The binder covers a mostly helical surface of the transcription antitermination protein NusB from Chloroflexota, where exposed hydrophobic side chains lie among lysines and acidic residues. It is a 91-residue minibinder that meets this surface mainly through its third helix. All structures and binding effects described here are computed predictions, not experimental measurements.

Target sequence: MFRYWNRPVIQPTKTPIKKPPQRKVRLLALKVLYECDLTMHDWAFALESHAPKGKTSSKINALAREKIEGVLNQKTSLDEIIQSLAPTWPISQISAIDRNVLRMAIFELQQGSTIPIKVVINEAIEIAKDFGSENSGKFVNGVLGSLLDSSSEIITNLRHNKVLK

Starting binder sequence: MSYEELVREFDAAFEEAEGLLDDPNAPRGDMERSVRRLQRLHVALKAEFPRLKRAQKADPGSMTIMFQMLKIDHDILDAEEQIAGLQEKLA

Here is the predicted structure of the unmutated complex.
């Protein structure tokens, strides 16, 4: 069973290790990307329908919007990267969860944020394990591992284009 | 408890806890009851995700089950954060 579900049901007062806030952002973004990938629904409408209500969620919603827009604006180039790293499978044959987890992870890596590369990759693998098929975690790990092994040239080129724009 | 019933009950508990967290004069008894309510729902939410995962295996193409899994995972995180926040405020 998944490690996430083996966590203690009752945590001690003042939990010493907390989940990064970015998981909630990624889950909301994934939900919208997955829906728009499989339907003709508008992403902004989908985000509004799925987003948590209330003022305390506005930061999460804004961060998710940024990821959704970024992925969709660059979808073709992100898919070309995925296809080059996983040439055996056309993008249409990669599961919708796996391809959207990969799109989002590669987009995050190109942004050069303060979030370490290892954290972005580990979070992508964990989400794929939780929501994908039994092989999704291994597949996502393999693709993102290949991205790092192909030298940083792909990532450097993405970041170079981002800075100039 | 059905998925819909669980989510509806958690949404109500979430709104209650948000109000108590935002209220500098929130009564301690109300916060203590909210913690116990959230803890019970947290147990139910954590039990629901593997049930949905098993249902997903039986129907791998279901968007409905996928959305339910995503909602439940998000609610588990919200419950943990609210429980911790209320317990810190009670301390």
């Amino acid at each position: 069973m998944f490690r996430y579900w083996n966590r203690p049901v009752i945590q001690p007062t003042k939990t010493p290790i907390k989940k990064p806030p970015q998981r909630k952002v990624r889950l909301l973004a994934l939900k919208v990307l997955y829906e728009c990938d499989l339907t003709m629904h508008d992403w902004a409408f989908a985000l509004e329908s799925h987003a948590p209500k209330g003022k305390t969620s506005s930061k999460i919603n804004a961060l998710a919007r940024e990821k959704i827009e970024g992925v969709l604006n660059q979808k073709t180039s992100l898919d070309e990267i995925i296809q080059s790293l996983a040439p055996t499978w056309p993008i249409s044959q990669i599961s919708a969860i796996d391809r959207n987890v990969l799109r989002m992870a590669i987009f995050e890596l190109q942004q050069g944020s303060t979030i370490p590369i290892k954290v972005v990759i580990n979070e992508a693998i964990e989400i794929a394990k939780d929501f994908g098929s039994e092989n999704s975690g291994k597949f996502v790990n393999g693709v993102l591992g290949s991205l790092l092994d192909s030298s940083s040239e792909i990532i450097t080129n993405l970041r170079h284009n981002k800075v100039l724009k | 408890m059905s998925y819909e019933e669980l989510v509806r009950e958690f949404d109500a508990a979430f709104e209650e806890a948000e109000g108590l967290l935002d209220d500098p004069n929130a009564p301690r008894g109300d916060m203590e009851r909210s913690v116990r309510r959230l803890q019970r729902l947290h147990v139910a939410l954590k039990a629901e995700f593997p049930r949905l995962k098993r249902a997903q295996k039986a129907d791998p193409g279901s968007m409905t089950i996928m959305f339910q899994m995503l909602k439940i995972d998000h609610d588990i995180l919200d419950a943990e954060e609210q429980i911790a926040g209320l317990q810190e405020k009670l301390a």

Each variant is compared with the parent sequence, the best design up to that point. Edited residues always belong to the binder.

## Variant 1: position 78

Asp78 to Tyr lowers predicted affinity. In helix 3, Asp78 forms a salt bridge with target Lys24, whereas the tyrosine rests against target Lys24, Pro52, Thr56 and Ser57. That broader contact, along with new backbone hydrogen bonds elsewhere, apparently fails to repay the lost charge pair. Asp78 stays.

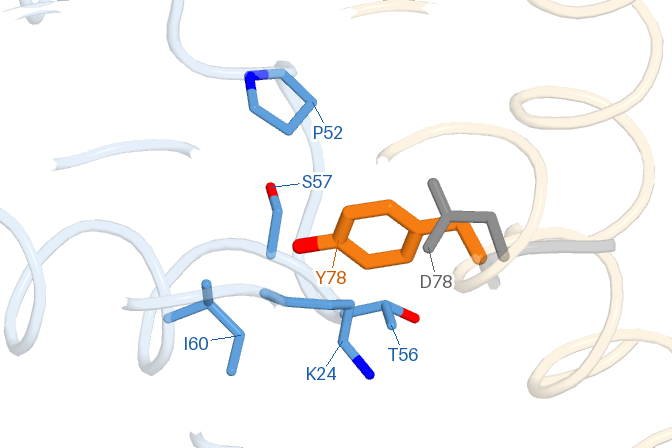
Asp78 to Tyr near target Lys24, Pro52, Thr56 and Ser57, with the old side chain gray, the new one orange and target residues blue. Only one of the repeated predictions is pictured each time, with dashes for its possible hydrogen bonds; a bond that most other predictions lack is treated as absent in the text.

## Variant 2: positions 53 and 73

With Lys53 to Phe and Asp73 to Leu, predicted affinity falls sharply. In the parent, binder Lys53 in helix 2 hydrogen-bonds to the backbone of target Asp130 and Gly132, which phenylalanine's side chain cannot do. Asp73 in helix 3 pairs with target Arg23. The variant cannot be placed reliably on the target, and the two effects cannot be separated.

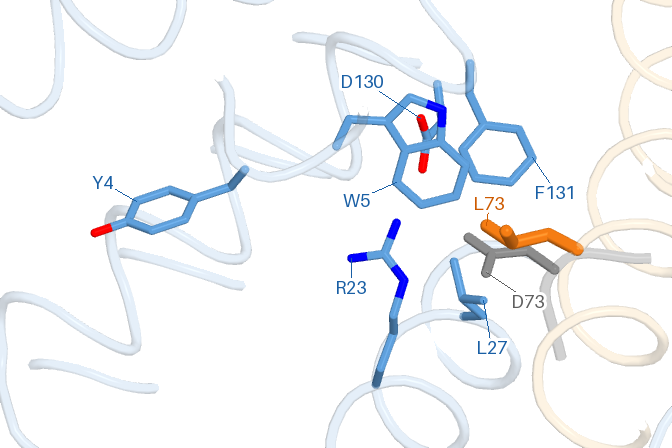
Asp73 to Leu, with target Arg23, Leu27, Asp130 and Phe131.

## Variant 3: positions 53 and 70

Lys53 to Asp with Leu70 to Trp brings a large fall in predicted affinity. No dependable binding arrangement emerges. Aspartate cannot donate the lysine's hydrogen bonds, and tryptophan is much bulkier than the helix 3 leucine that touches target Lys31 and Phe131. Either could be responsible, and neither is kept.

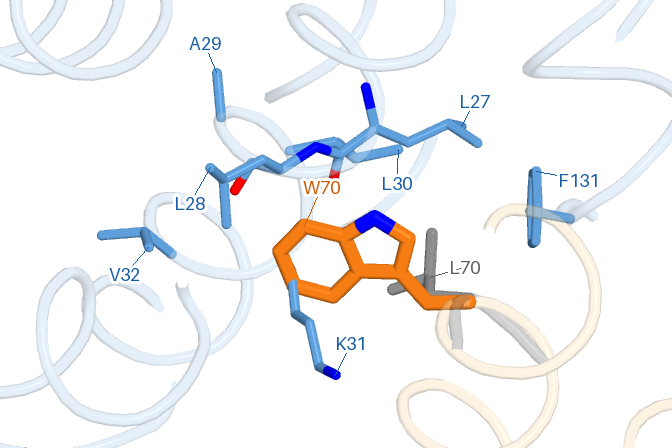
Leu70 to Trp, overlaid on the parent pose, with target Leu27, Leu30, Lys31 and Phe131.

## Variant 4: position 70

Leu70 to Phe raises predicted affinity. The ring retains leucine's contacts with target Lys31 and Phe131 and also reaches target Leu30. It probably fills this hydrophobic site more completely, enough to outweigh the loss of backbone hydrogen bonds from binder Lys53 to target Gly132 and from binder Gln56 to target Phe131. This variant becomes the parent sequence.

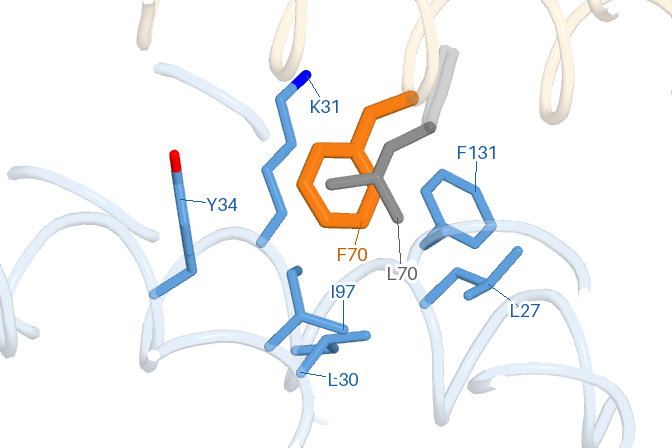
Leu70 to Phe, with target Leu30, Lys31 and Phe131.

## Variant 5: positions 49 and 70

Predicted affinity falls steeply with Phe49 to Met and Phe70 to Trp. Phe49 in helix 2 lies against target Asp130 and Phe131, while methionine holds no lasting contact. Trp70 extends the contacts of Phe70 to target Tyr34 and Ile97, so touching more residues is not sufficient. The cost may come from losing Phe49, crowding at position 70, or both.

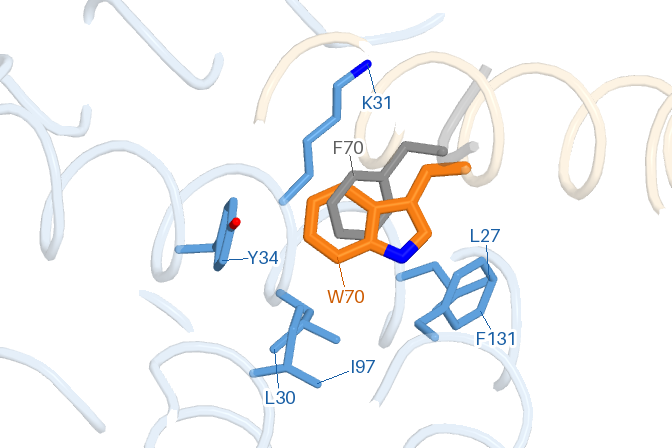
Phe70 to Trp, with target Leu30, Lys31, Tyr34, Ile97 and Phe131.

## Variant 6: position 66

Met66 to Tyr makes predicted affinity fall. Both side chains reach from helix 3 to target Tyr34, Ile97 and Phe131, and tyrosine adds a hydrogen bond to the backbone of that phenylalanine. The contacts alone do not explain the fall, though a flexible, nonpolar methionine may fit better here. Met66 stays.

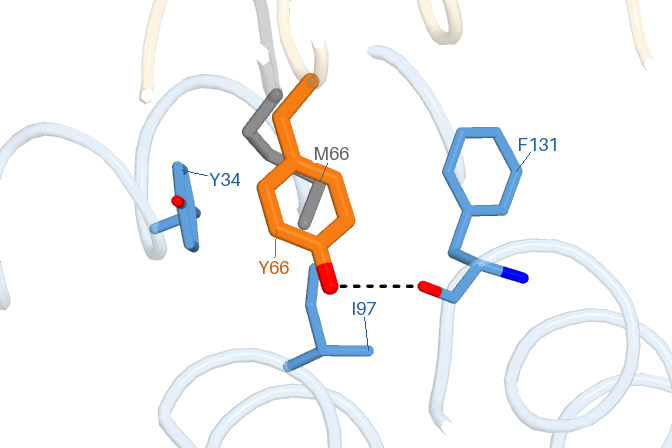
Met66 to Tyr, with target Tyr34, Ile97 and Phe131.

## Variant 7: positions 67 and 69

Phe67 to Ala and Met69 to Asp together cause a large fall in predicted affinity, leaving no well-defined complex. In the parent's helix 3, Phe67 covers target Lys31, Tyr34, Glu35 and His50, and Met69 touches target Phe131. Removing a ring while putting a charge beside a hydrophobic residue plausibly undermines the interface, though each edit's share is unknown.

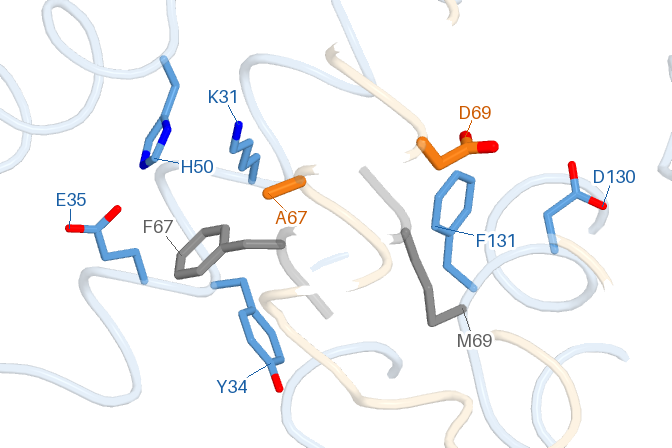
Phe67 to Ala and Met69 to Asp, with target Lys31, Tyr34, Glu35, His50 and Phe131.

## Variant 8: positions 73 and 74

Predicted affinity rises with Asp73 to Met and His74 to Glu. Asp73 pairs with target Arg23 but also sits near the like charge of target Asp130. Methionine gives up both interactions and lies against target Leu27, Asp130 and Phe131. Next along helix 3, His74 only grazes target Lys24 and Pro52, whereas glutamate forms a salt bridge with target Lys31.

In helix 1, binder Asp11 now pairs with target Lys53, and binder Phe14 meets target Gly54. Relieved repulsion and the new charge pairs could all contribute. Both edits enter the parent sequence.

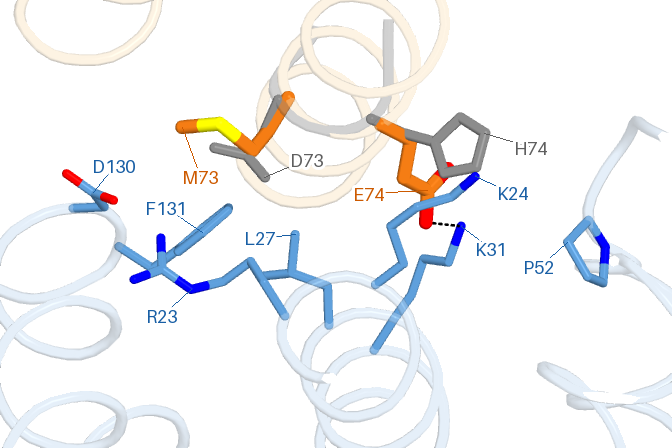
Asp73 to Met and His74 to Glu, with target Arg23, Leu27, Lys31, Asp130 and Phe131.

## Variant 9: positions 14 and 70

Phe14 to Met with Phe70 to His lowers predicted affinity. Met14 loses the contact with target Lys53 and Gly54, and binder Asp11 loses its salt bridge. His70 keeps phenylalanine's neighbours and hydrogen-bonds to the backbone of target Leu27. A more polar ring may suit this hydrophobic site less well, but that edit is not isolated. The parent stands.

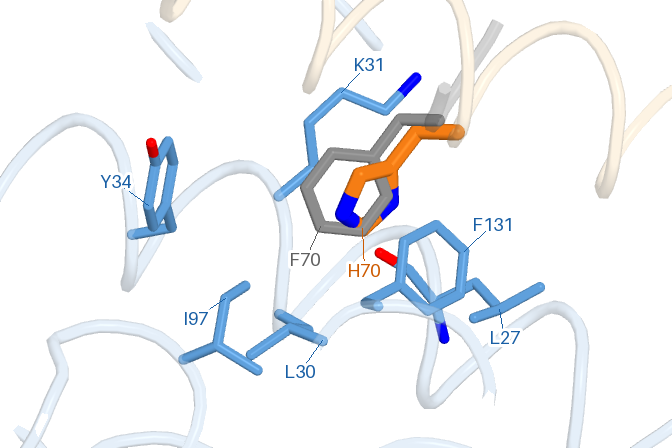
Phe70 to His, with target Leu27, Leu30, Lys31 and Phe131.

## Variant 10: positions 14 and 74

Phe14 to Leu and Glu74 to Val leave predicted affinity about level. Leu14 makes no steady contact, and valine exchanges the salt bridge to target Lys31 for a nonpolar contact with target Leu27. Neither Phe14 nor that bridge appears essential. The edits are not carried forward.

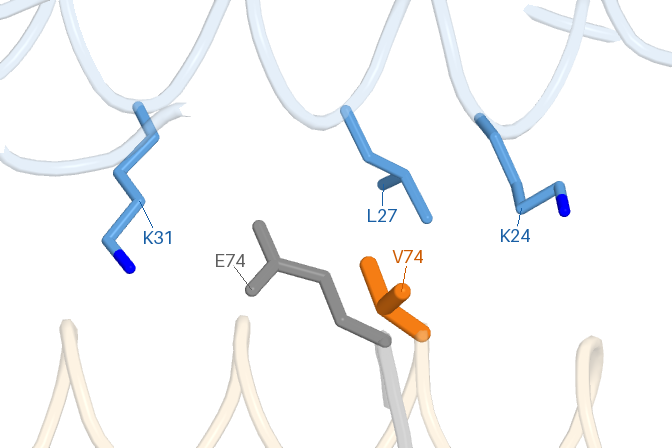
Glu74 to Val, with target Lys24, Leu27 and Lys31.

## Variant 11: positions 71 and 81

Predicted affinity hardly moves with Lys71 to Arg and Glu81 to Gln, both in helix 3. Arginine preserves the like charge near target Lys53. Gln81 replaces a salt bridge to target Lys24 with a hydrogen bond, which may be enough while binder Asp78 remains nearby. The parent is retained.

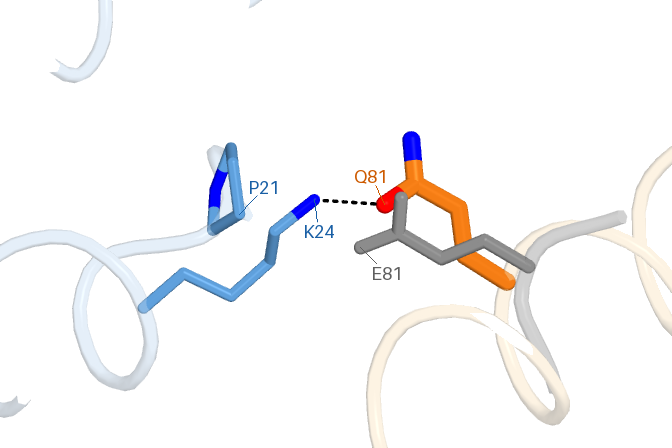
Glu81 to Gln, with target Pro21 and Lys24.

## Variant 12: position 67

Phe67 to Leu has little effect on predicted affinity. Leucine keeps target Lys31 but no longer reaches target Tyr34, Glu35 or His50. Binder Met63 picks up target Glu35 and binder Phe70 picks up target Leu27, perhaps compensating. The ring seems dispensable, although Phe67 stays in the parent.

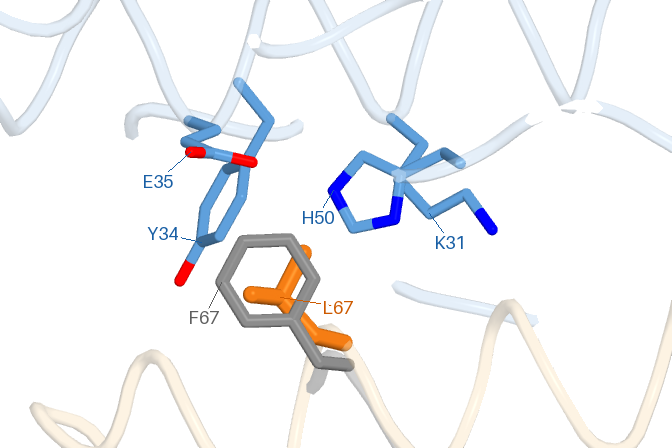
Phe67 to Leu, with target Lys31, Tyr34, Glu35 and His50.

## Variant 13: position 73

After Met73 to Ile, predicted affinity is essentially unchanged. The shorter, branched side chain touches target Phe131 but not target Leu27 or Asp130. Being nonpolar may matter more here than having methionine's reach. Met73 is retained.

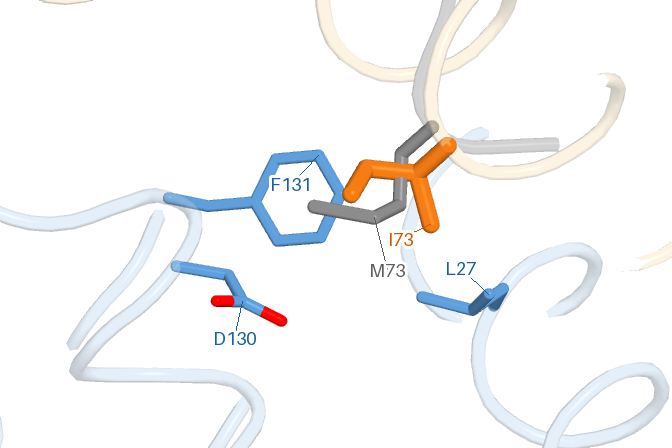
Met73 to Ile, with target Leu27, Asp130 and Phe131.

## Variant 14: positions 14 and 67

Phe14 to Ser with Phe67 to Tyr holds predicted affinity about steady. Tyr67 loses target Tyr34 but hydrogen-bonds to target Glu35. Ser14 has no stable partner, and the salt bridges from binder Asp11 and Asp22 to target Lys53 and Lys55 disappear, suggesting that helix 1 contributes little. Neither edit is kept.

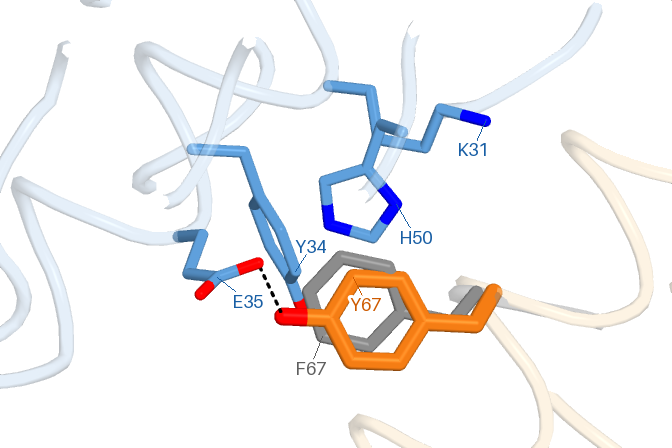
Phe67 to Tyr, with target Lys31, Tyr34, Glu35 and His50.

## Variant 15: positions 70 and 73

Phe70 to Arg and Met73 to Arg send predicted affinity far down, and the binder finds no reliable placement. The parent residues cover target Leu27, Leu30 and Phe131 between them. Arginines would bring positive charge onto this hydrophobic patch and close to target Lys31, a likely reason for the fall. The parent stands.

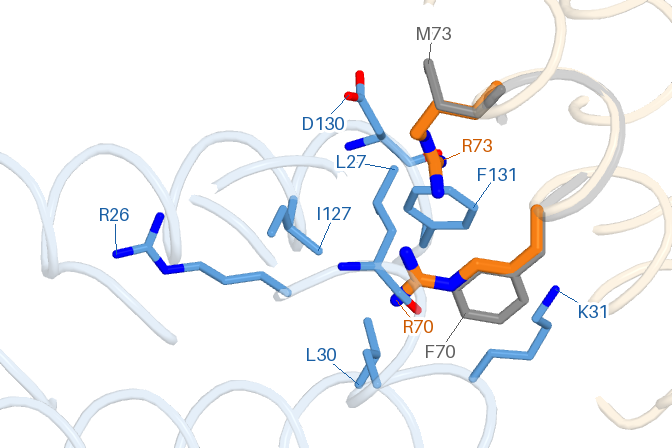
Phe70 to Arg and Met73 to Arg, overlaid on the parent pose, with target Leu27, Leu30, Lys31 and Phe131.

## Variant 16: position 74

Glu74 to Met leaves predicted affinity much the same. Methionine gives up the salt bridge with target Lys31 and leans against target Lys24. As with valine, a nonpolar contact seems able to stand in for the charge pair. Glu74 stays.

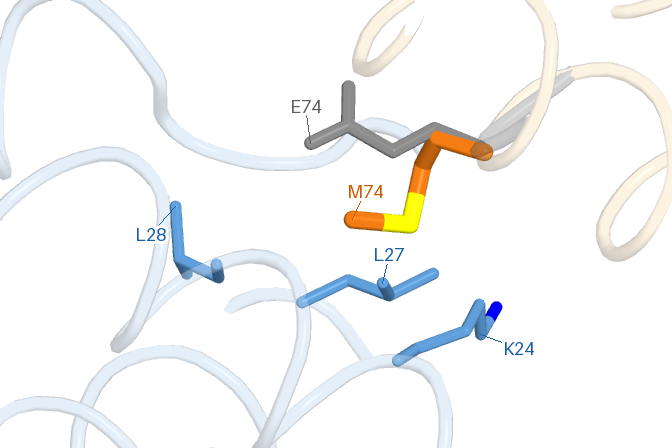
Glu74 to Met, with the parent overlaid on the variant's pose, near target Lys24, Leu27 and Leu28.

## Variant 17: positions 14 and 71

With Phe14 to Glu and Lys71 to Glu, predicted affinity shows no clear change. Neither glutamate finds a steady partner, even though target Lys53 is near both parent residues. Removing the repulsion at position 71 may be offset by losing the Phe14 contact and binder Asp11's salt bridge, or all may matter little. The parent is retained.

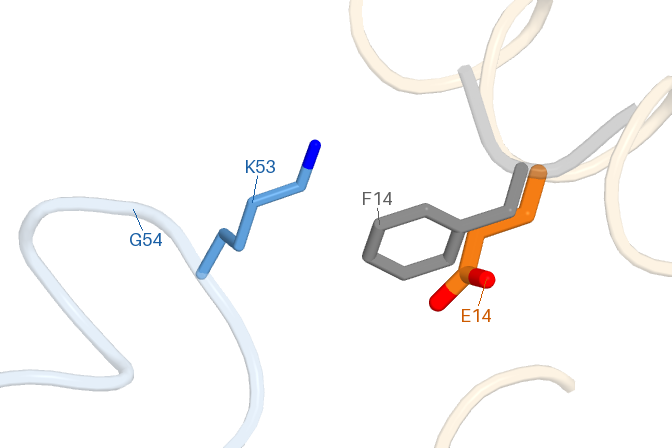
Phe14 to Glu, with target Lys53 and Gly54.

## Variant 18: positions 53 and 66

Lys53 to Glu with Met66 to Gln produces a large fall in predicted affinity. Binder Lys53 hydrogen-bonds to the backbone of target Lys129 and Asp130, while glutamate makes no lasting contact. Polar Gln66 still meets target Tyr34 and Ile97 but loses target Phe131. Both edits weaken contact with the same stretch of target, so either may be responsible. Neither is kept.

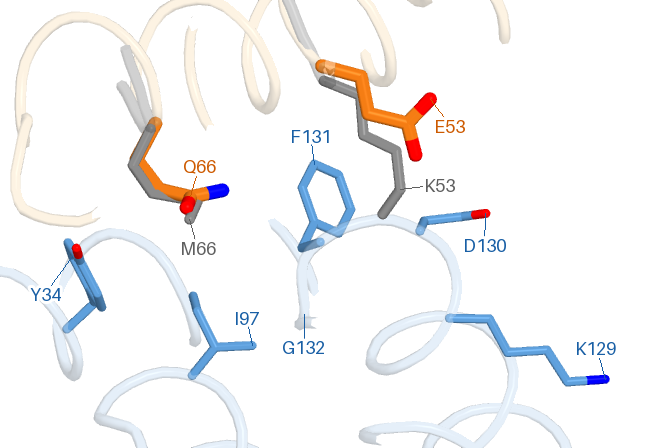
Met66 to Gln and Lys53 to Glu, with target Tyr34, Ile97, Lys129, Asp130 and Phe131.

## What the predictions favor

The best design is variant 8, which carries Leu70 to Phe, Asp73 to Met and His74 to Glu. Its interface is modelled with confidence, and its predicted affinity is far above that of the starting design.

Final binder sequence: MSYEELVREFDAAFEEAEGLLDDPNAPRGDMERSVRRLQRLHVALKAEFPRLKRAQKADPGSMTIMFQMFKIMEDILDAEEQIAGLQEKLA

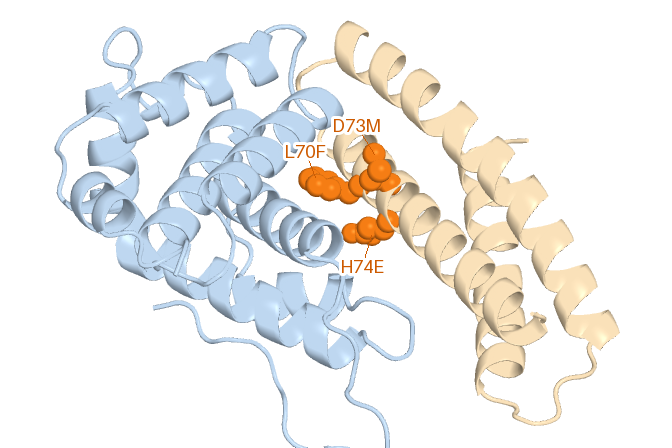
The final complex, with the target pale blue, the binder pale orange and side chains that differ from the start shown as orange spheres.

The predictions favor a hydrophobic face around target Phe131, built from binder Phe49, Met66, Met69, Phe70 and Met73. Phenylalanine is the best residue tried at position 70, methionine outperforms tyrosine at 66, and either methionine or isoleucine serves at 73. Position 67 accepts phenylalanine, leucine or tyrosine.

Around that face, the predictions support keeping binder Asp78 opposite target Lys24 and binder Lys53 against the backbone near target Asp130. Every variant replacing that lysine loses much predicted affinity, though always alongside another edit. Binder positions 14, 71, 74 and 81 appear tolerant.

The features to avoid are charged or polar replacements in the hydrophobic face and, probably, tryptophan at position 70, although that evidence comes largely from paired edits. An added hydrogen bond or a wider contact does not by itself raise predicted affinity on this surface.